How does a binder hold on to a surface that is part grease and part charge? The target is a VapC toxin family PIN domain ribonuclease from the PVC group, and its largely helical site sets leucines and aromatic rings beside glutamates, asparagines and exposed backbone. Covering the nonpolar parts releases water, but any polar group that loses its water needs a new partner. All structures and binding outcomes here come from computation, not measurement.

The target sequence: MVLVDTSIWIDHFRKANGTLASLLEAEAVVIHPFVLGELACGNLSNRKEIIALLHALPSASKAEDDEILLFIERHHLMGRGIGLMDVHLLASCALDVRLLLTRDNGNRHQGRLQVPGADRQAS

The starting design, an 88-residue minibinder: MSEEERRRRRRRIYTLVLLGFLRFQQYVEENIGLDDDDEKITEEEIEEFLDLFKDLLDRHFPDVADDPDALSEILRRLKDFIRSYYNN

Computed backbone of the complex, before any changes:
Amino acid sequence: MVLVDTSIWIDHFRKANGTLASLLEAEAVVIHPFVLGELACGNLSNRKEIIALLHALPSASKAEDDEILLFIERHHLMGRGIGLMDVHLLASCALDVRLLLTRDNGNRHQGRLQVPGADRQAS
Amino acid sequence: MSEEERRRRRRRIYTLVLLGFLRFQQYVEENIGLDDDDEKITEEEIEEFLDLFKDLLDRHFPDVADDPDALSEILRRLKDFIRSYYNN
Repeated sequence: MVLVDTSIWIDHFRKANGTLASLLEAEAVVIHPFVLGELACGNLSNRKEIIALLHALPSASKAEDDEILLFIERHHLMGRGIGLMDVHLLASCALDVRLLLTRDNGNRHQGRLQVPGADRQAS
Repeated sequence: MSEEERRRRRRRIYTLVLLGFLRFQQYVEENIGLDDDDEKITEEEIEEFLDLFKDLLDRHFPDVADDPDALSEILRRLKDFIRSYYNN
């Protein structure tokens, strides 16, 4: 199961992404409540239908506030330019033992493994 | 049908509509190419894609392909969504 972040959804709606469609075909996609909320804050075409379709996907668990603070300290995420939204996605992947698919600065289609102890299994 | 089965069936339908839409976006990029803002998707192009998508459902989701009501709902929702997204 793969948690897909907001940037991948937006990229696909602008220009098709075969990786996302293939993961859906394999029934491997999970959506985070904060990703859905962030997409809902955007300028979506066909807003009601897209939100309904995304909401039907399996949902990731949200980390509690205290869990987020402990997660930041444990993994030394402070001072690295990582926003609170991204920390939540990483923490949820750790809680659920799931992979995160996100847009890397150098690689558009690669997943990122950064969470010790709950990492995505390589390939 | 139990309530759990009904819920599972609805989630399956919605997931396959989403899959169909993402595959249609790929189909457009590979086979049609809408570089101009004024270009629209034709009904013929939609129907050609729906035939391809039915083949995909037959191969990968036979439980849905063998359920005429589910299949009909998926194809109808997908077609309506494609029209609205690309031609509105």

The binder's first helix lies along the site, with support from its second and fourth. Each mutant is compared with the reference, the best design so far, which at the outset is the starting design.

What happens when binder serine 84, in the fourth helix, changes to glycine? Computed binding goes down. Ser84 hydrogen-bonds to target Asn46, whereas glycine has no side chain and hardly reaches that residue. The lost bond is a likely cause, and glycine's flexibility may also loosen the helix.

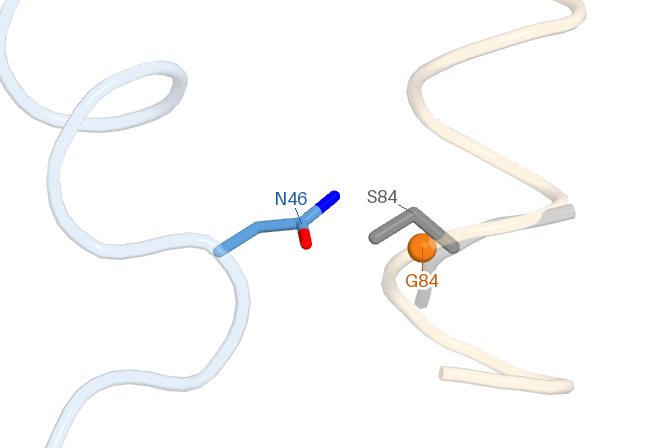
Serine 84 to glycine beside target Asn46, with the old side chain gray, the new one orange and target residues blue, as in all the close-ups. In every panel, a dashed line is a polar contact in that particular model; the text counts only contacts that most of the models share.

How about leucine 18 to valine in the first helix, with leucine 56 to asparagine in the second? Predicted affinity falls sharply. Binder Leu18 sits against target Trp9, Leu24, Leu53 and Leu57; the shorter valine picks up Leu54 but loses Trp9 and Leu57. Asn56 gives up the leucine's contact with target Glu25. Binder Tyr14 and Arg23 also lose contacts, although Ser84 gains hydrogen bonds. Thinner nonpolar packing is a plausible explanation, but either substitution could be responsible.

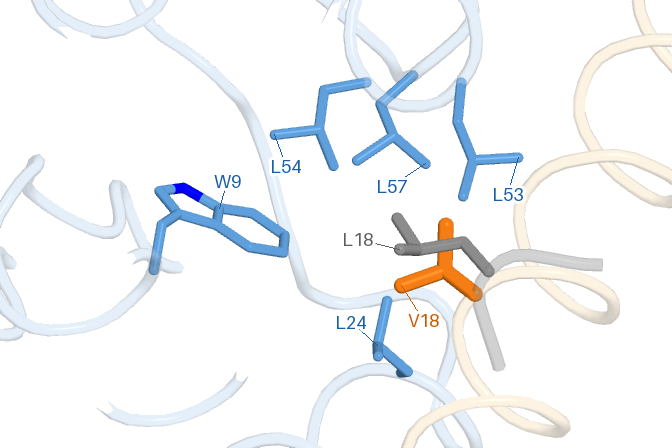
Leucine 18 to valine, with target Trp9, Leu24, Leu53, Leu54 and Leu57.

What follows from leucine 22 to histidine, in the first helix, together with serine 84 to tyrosine? The modelled interface deteriorates badly, and the binder cannot be placed with confidence. Binder Leu22 normally nestles among target His12, Phe13, Leu20, Ala21 and Leu24. A polar ring may suit that mostly nonpolar spot poorly, and tyrosine may be too bulky beside target Asn46, but there are no reliable new contacts to check.

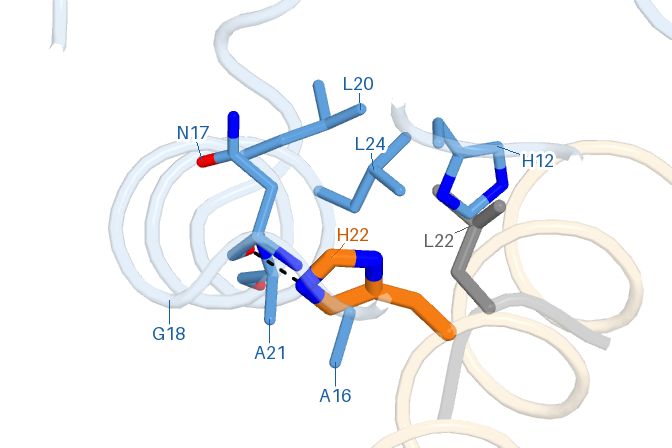
Leucine 22 to histidine, with target His12, Leu20, Ala21 and Leu24 among the residues drawn.

And if the first helix takes leucine 19 to lysine and glutamine 26 to isoleucine? This pair is expected to reduce affinity greatly, with no dependable binding arrangement. In the reference, binder Leu19 covers target Ala21 and Glu25, while Gln26 only grazes Ala16 and Gly18. Lysine might seem a natural partner for Glu25, but partly burying a charge is costly. The isoleucine's share of the loss is unknown.

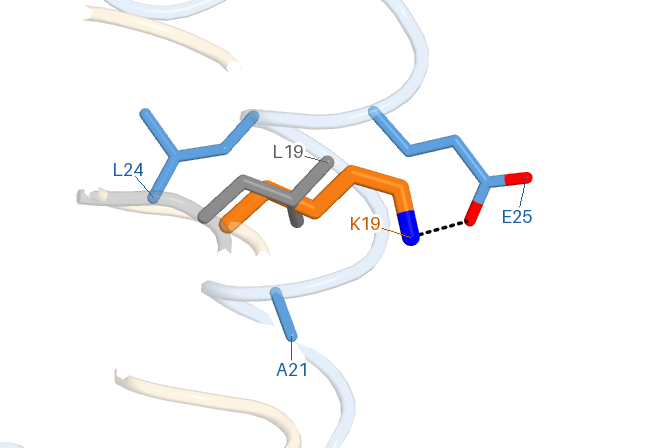
Leucine 19 to lysine, with target Ala21, Leu24 and Glu25.

What about leucine 18 to phenylalanine, paired with glutamine 26 to valine? Predicted affinity rises. Binder Phe18 keeps all the leucine's partners and adds target Leu54, while Val26 settles against target Ala16 and Asn17. Nearby, binder Thr15 gains target Leu24, Phe21 shifts from target Phe13 to Ile50, Leu22 leaves target Leu24, and Gln25 loses its bond to the Phe13 backbone. Fuller nonpolar packing probably explains the gain, though neither substitution can be credited alone. Both are carried forward in the new reference.

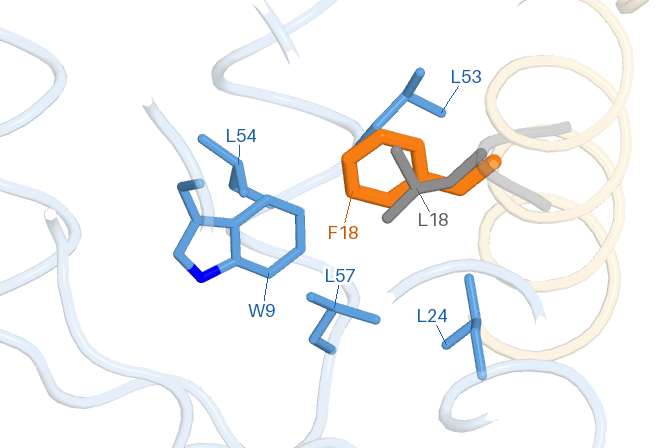
Leucine 18 to phenylalanine, with target Trp9, Leu24, Leu53, Leu54 and Leu57.

Where do phenylalanine 18 to asparagine and, in the fourth helix, phenylalanine 81 to methionine lead? Computed binding goes down steeply, and the binder's position becomes uncertain. Two rings disappear at once: Phe18 from the target's tryptophan and leucine cluster, and Phe81 from target Asn46, Glu49, Ile50 and Leu53. A small amide seems a poor filler for the cluster, so methionine cannot be judged separately.

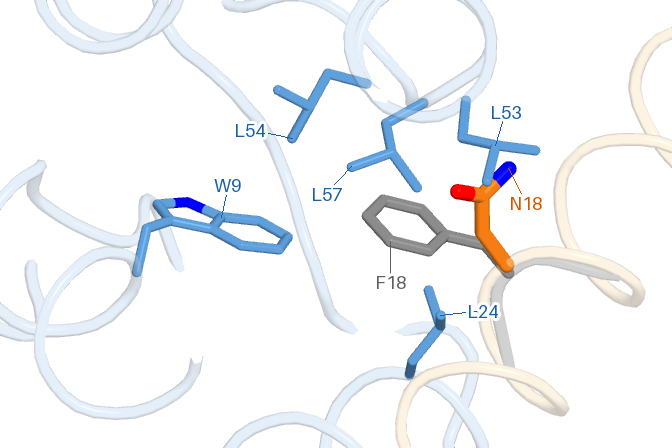
Phenylalanine 18 to asparagine, laid onto the reference pose, with target Trp9, Leu24, Leu53, Leu54 and Leu57.

What do phenylalanine 18 to tyrosine and valine 26 to isoleucine do? The modelled interface deteriorates severely. Binder Tyr18 hydrogen-bonds to target His12 and touches Phe13, but lets go of Leu54 and Leu57. Ile26 loses target Asn17 and only brushes Ala16, and binder Phe21 and Arg23 shed contacts too. The hydroxyl may draw the ring toward a polar partner and away from the leucines, or the longer isoleucine may fit badly. A new hydrogen bond can come with a poorer overall fit.

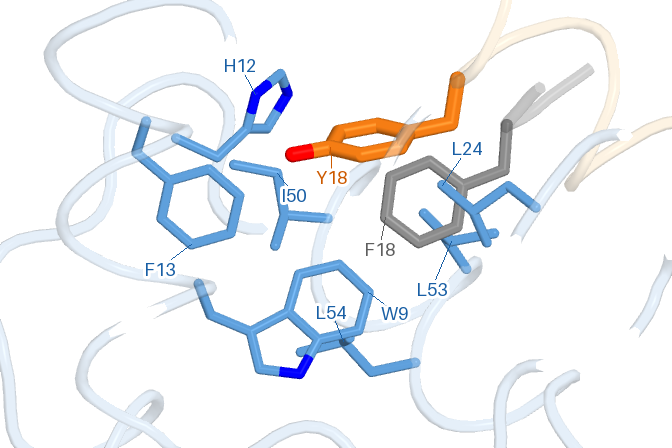
Phenylalanine 18 to tyrosine, with target Trp9, His12, Phe13, Leu24, Ile50, Leu53 and Leu54.

How does glutamine 25 to methionine, in the first helix, fare? It is expected to reduce affinity. Binder Gln25 now hydrogen-bonds to target His12; methionine lies against His12 and Phe13 but cannot replace that bond. The backbone of binder Leu22 bonds to His12 instead, and Phe21 loses target Ile50. The added nonpolar contact apparently does not repay these rearrangements.

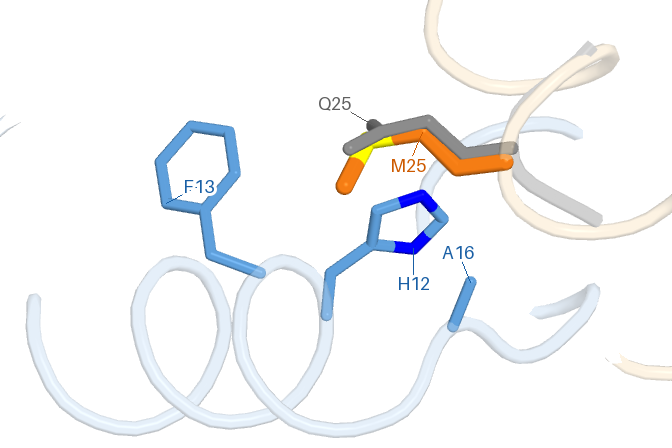
Glutamine 25 to methionine, with target His12, Phe13 and Ala16.

Earlier in that helix, what comes of arginine 11 to lysine with arginine 12 to aspartate? Predicted affinity falls a long way. Binder Arg11 hydrogen-bonds to the backbone of target Ala56, which lysine scarcely reaches. Arg12 forms a salt bridge with target Glu27, whereas aspartate finds no stable partner. Putting a negative charge near a glutamate is a likely penalty, though both polar links vanish together.

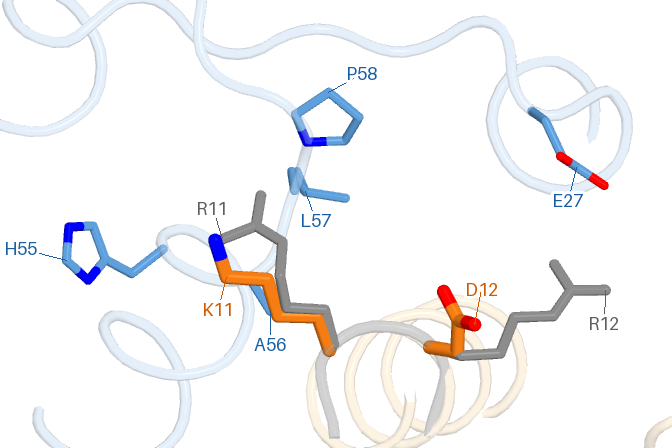
Arginine 11 to lysine and arginine 12 to aspartate, with target Glu27, His55, Ala56, Leu57 and Pro58.

What if glutamine 25 changes to asparagine while tyrosine 85, in the fourth helix, changes to isoleucine? Computed binding goes down drastically, leaving no trustworthy model of the complex. Asparagine keeps the amide but is one carbon shorter, so it may fall short of target His12. Isoleucine lacks the broad ring that binder Tyr85 lays on target Ser45 and Asn46. Both explanations remain conjecture.

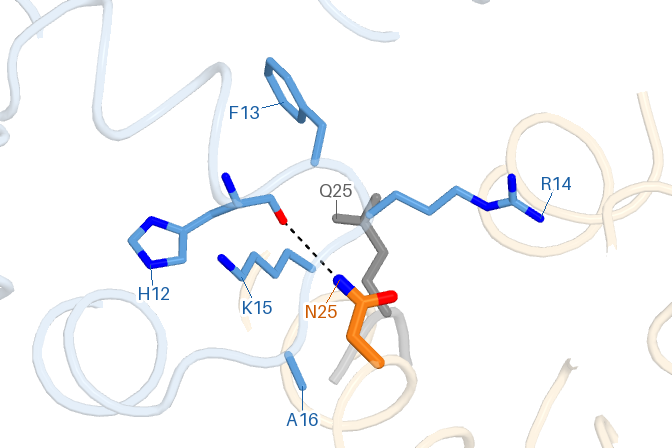
Glutamine 25 to asparagine, with target His12, Phe13, Arg14, Lys15 and Ala16.

What is the effect of arginine 12 to leucine plus phenylalanine 18 to glutamine? A large fall in affinity is predicted, and where the binder sits is unclear. Leucine cannot form the salt bridge to target Glu27, and glutamine brings a polar amide to the position facing the target's leucines. Each side chain appears mismatched to its surroundings, but their effects cannot be separated.

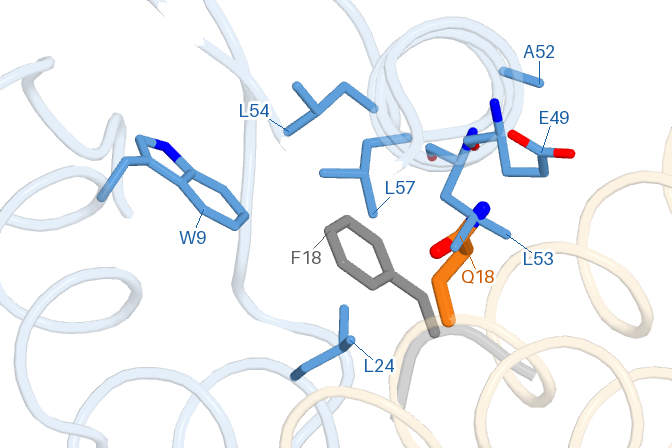
Phenylalanine 18 to glutamine, laid onto the reference pose, with target residues including Trp9, Leu24, Leu53, Leu54 and Leu57.

How does the design respond to leucine 56 to methionine? The modelled interface deteriorates. Binder Leu56 rests against target Glu25, while methionine makes only glancing contact. Binder His60 also loses its hydrogen bond and packing with Glu25, and Arg23 its bond to target Ser22. The branched leucine may brace these polar contacts in a way that flexible methionine does not.

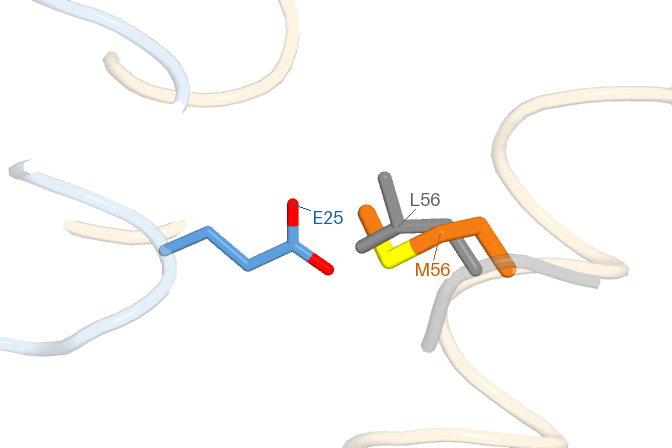
Leucine 56 to methionine, with target Glu25.

What does threonine 15 to arginine do in the first helix? Computed binding goes up. Binder Thr15 touches target Leu24. Arginine gives that up and reaches farther, hydrogen-bonding to the backbone of target Ala56 and lying along Ala56, Leu57 and Pro58. It probably suits this rim because its carbon chain can cover nonpolar surface while its charged tip satisfies a backbone carbonyl. This mutant becomes the reference, carrying Arg15 along with Phe18 and Val26.

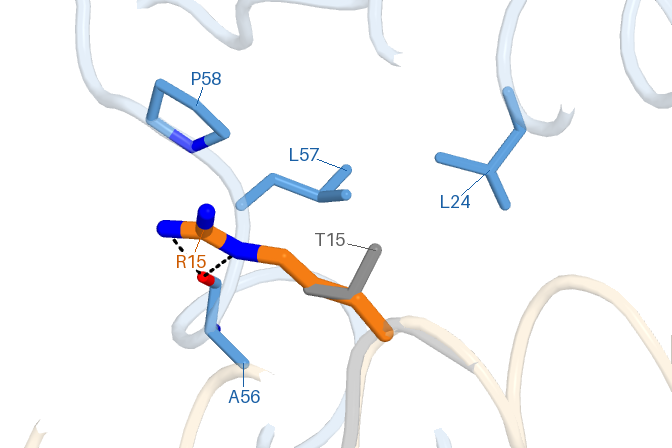
Threonine 15 to arginine, with target Leu24, Ala56, Leu57 and Pro58.

What about valine 26 to glutamate? Predicted affinity falls markedly. Binder Glu26 keeps target Ala16 but loses Asn17. Binder Arg11, Gln25 and Glu29 gain contacts, yet Arg15 loses target Pro58, Phe21 loses Ile50, and Arg23 loses its bond to Ser22. A carboxylate with no positive partner may sit poorly against this target loop and shift the whole helix.

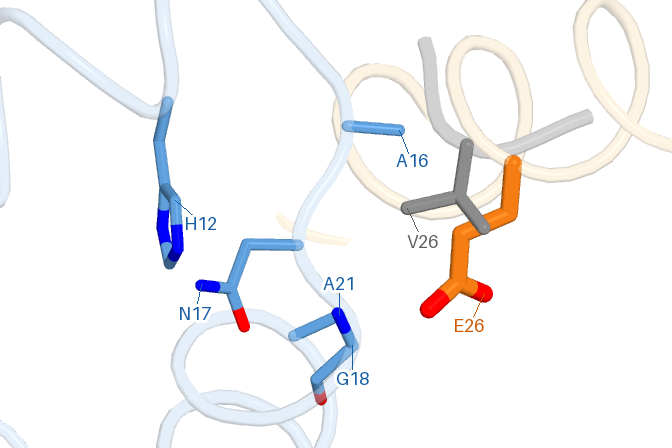
Valine 26 to glutamate, with target His12, Ala16, Asn17, Gly18 and Ala21.

And glutamine 25 to methionine together with valine 26 to glutamate? The combination is expected to reduce affinity greatly. Binder Met25 spreads over target His12, Phe13, Lys15 and Ala16 without the glutamine's hydrogen bond. Glu26 bonds to the backbone of target Gly18 but again loses Asn17. Despite some gains elsewhere, target Pro58, Ile50 and Ser45 lose binder contacts. Since glutamate alone causes a large predicted drop, it may well dominate here.

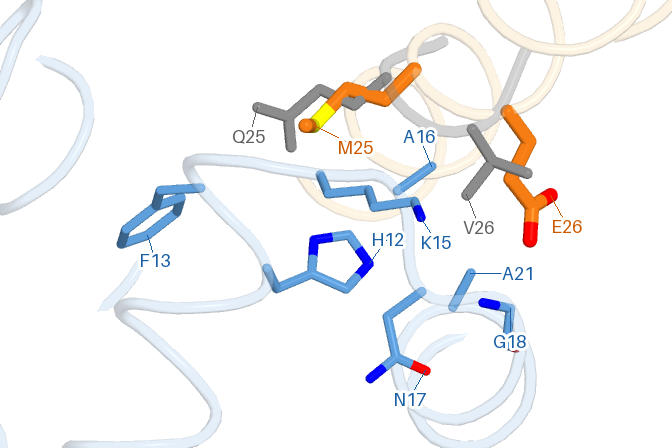
Glutamine 25 to methionine and valine 26 to glutamate, with target His12, Phe13, Lys15, Ala16, Asn17, Gly18 and Ala21.

What happens when glutamine 25 to methionine accompanies serine 84 to glycine? Computed binding goes down. The binder's side-chain hydrogen bonds to target His12 and Asn46 both disappear. Met25 touches target His12 and Phe13, and binder Phe81 loses Asn46. This agrees with what each substitution does alone on an earlier reference.

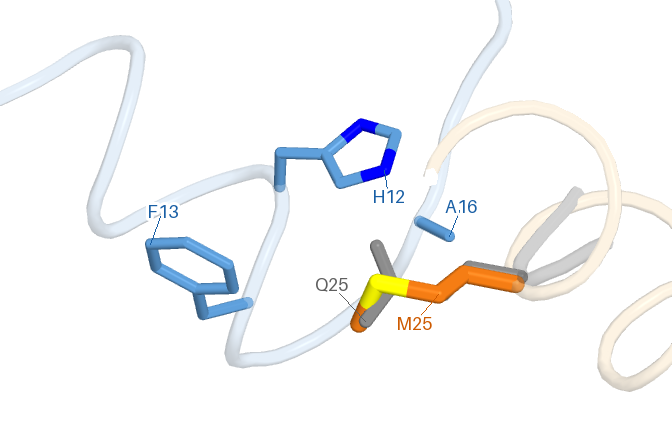
Glutamine 25 to methionine, with target His12, Phe13 and Ala16.

The best design overall therefore carries threonine 15 to arginine, leucine 18 to phenylalanine and glutamine 26 to valine. Its predicted binding is far better than that of the starting design, and its interface is modelled with confidence.

Its sequence: MSEEERRRRRRRIYRLVFLGFLRFQVYVEENIGLDDDDEKITEEEIEEFLDLFKDLLDRHFPDVADDPDALSEILRRLKDFIRSYYNN

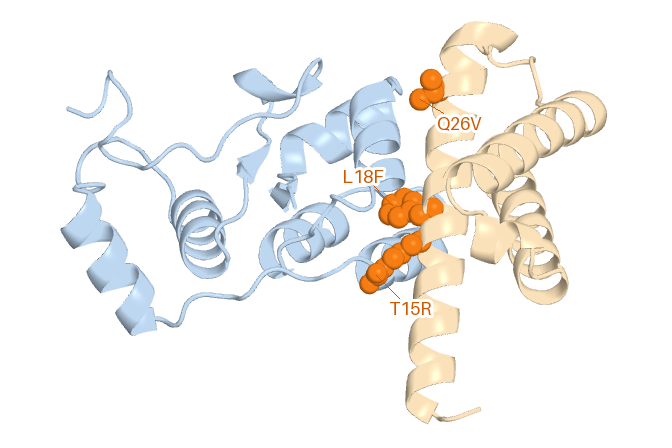
The whole final complex, with the target pale blue, the binder pale orange and side chains that differ from the start as orange spheres.

So what does this target want? The predictions favor a large, wholly nonpolar ring at binder position 18, against target Trp9 and the surrounding leucines, together with a compact valine at 26, against Ala16 and Asn17. Binder Leu19, Leu22, Phe21, Phe81 and Tyr85 extend the packing, though none is tested alone.

Around this core, the models favor arginine at 15 for the target Ala56 backbone, glutamine at 25 for His12 and serine at 84 for Asn46. Leucine at 56 appears to support the contacts that binder His60 and Arg23 make around target Glu25 and Ser22, and Arg12 supplies a positive partner for target Glu27.

The predictions argue against glutamate at 26, methionine at 25 or 56, and glycine at 84. On the evidence of paired substitutions only, they also discourage smaller or more polar side chains at 18, polar ones at 19 and 22, and loss of the positive charge at 12.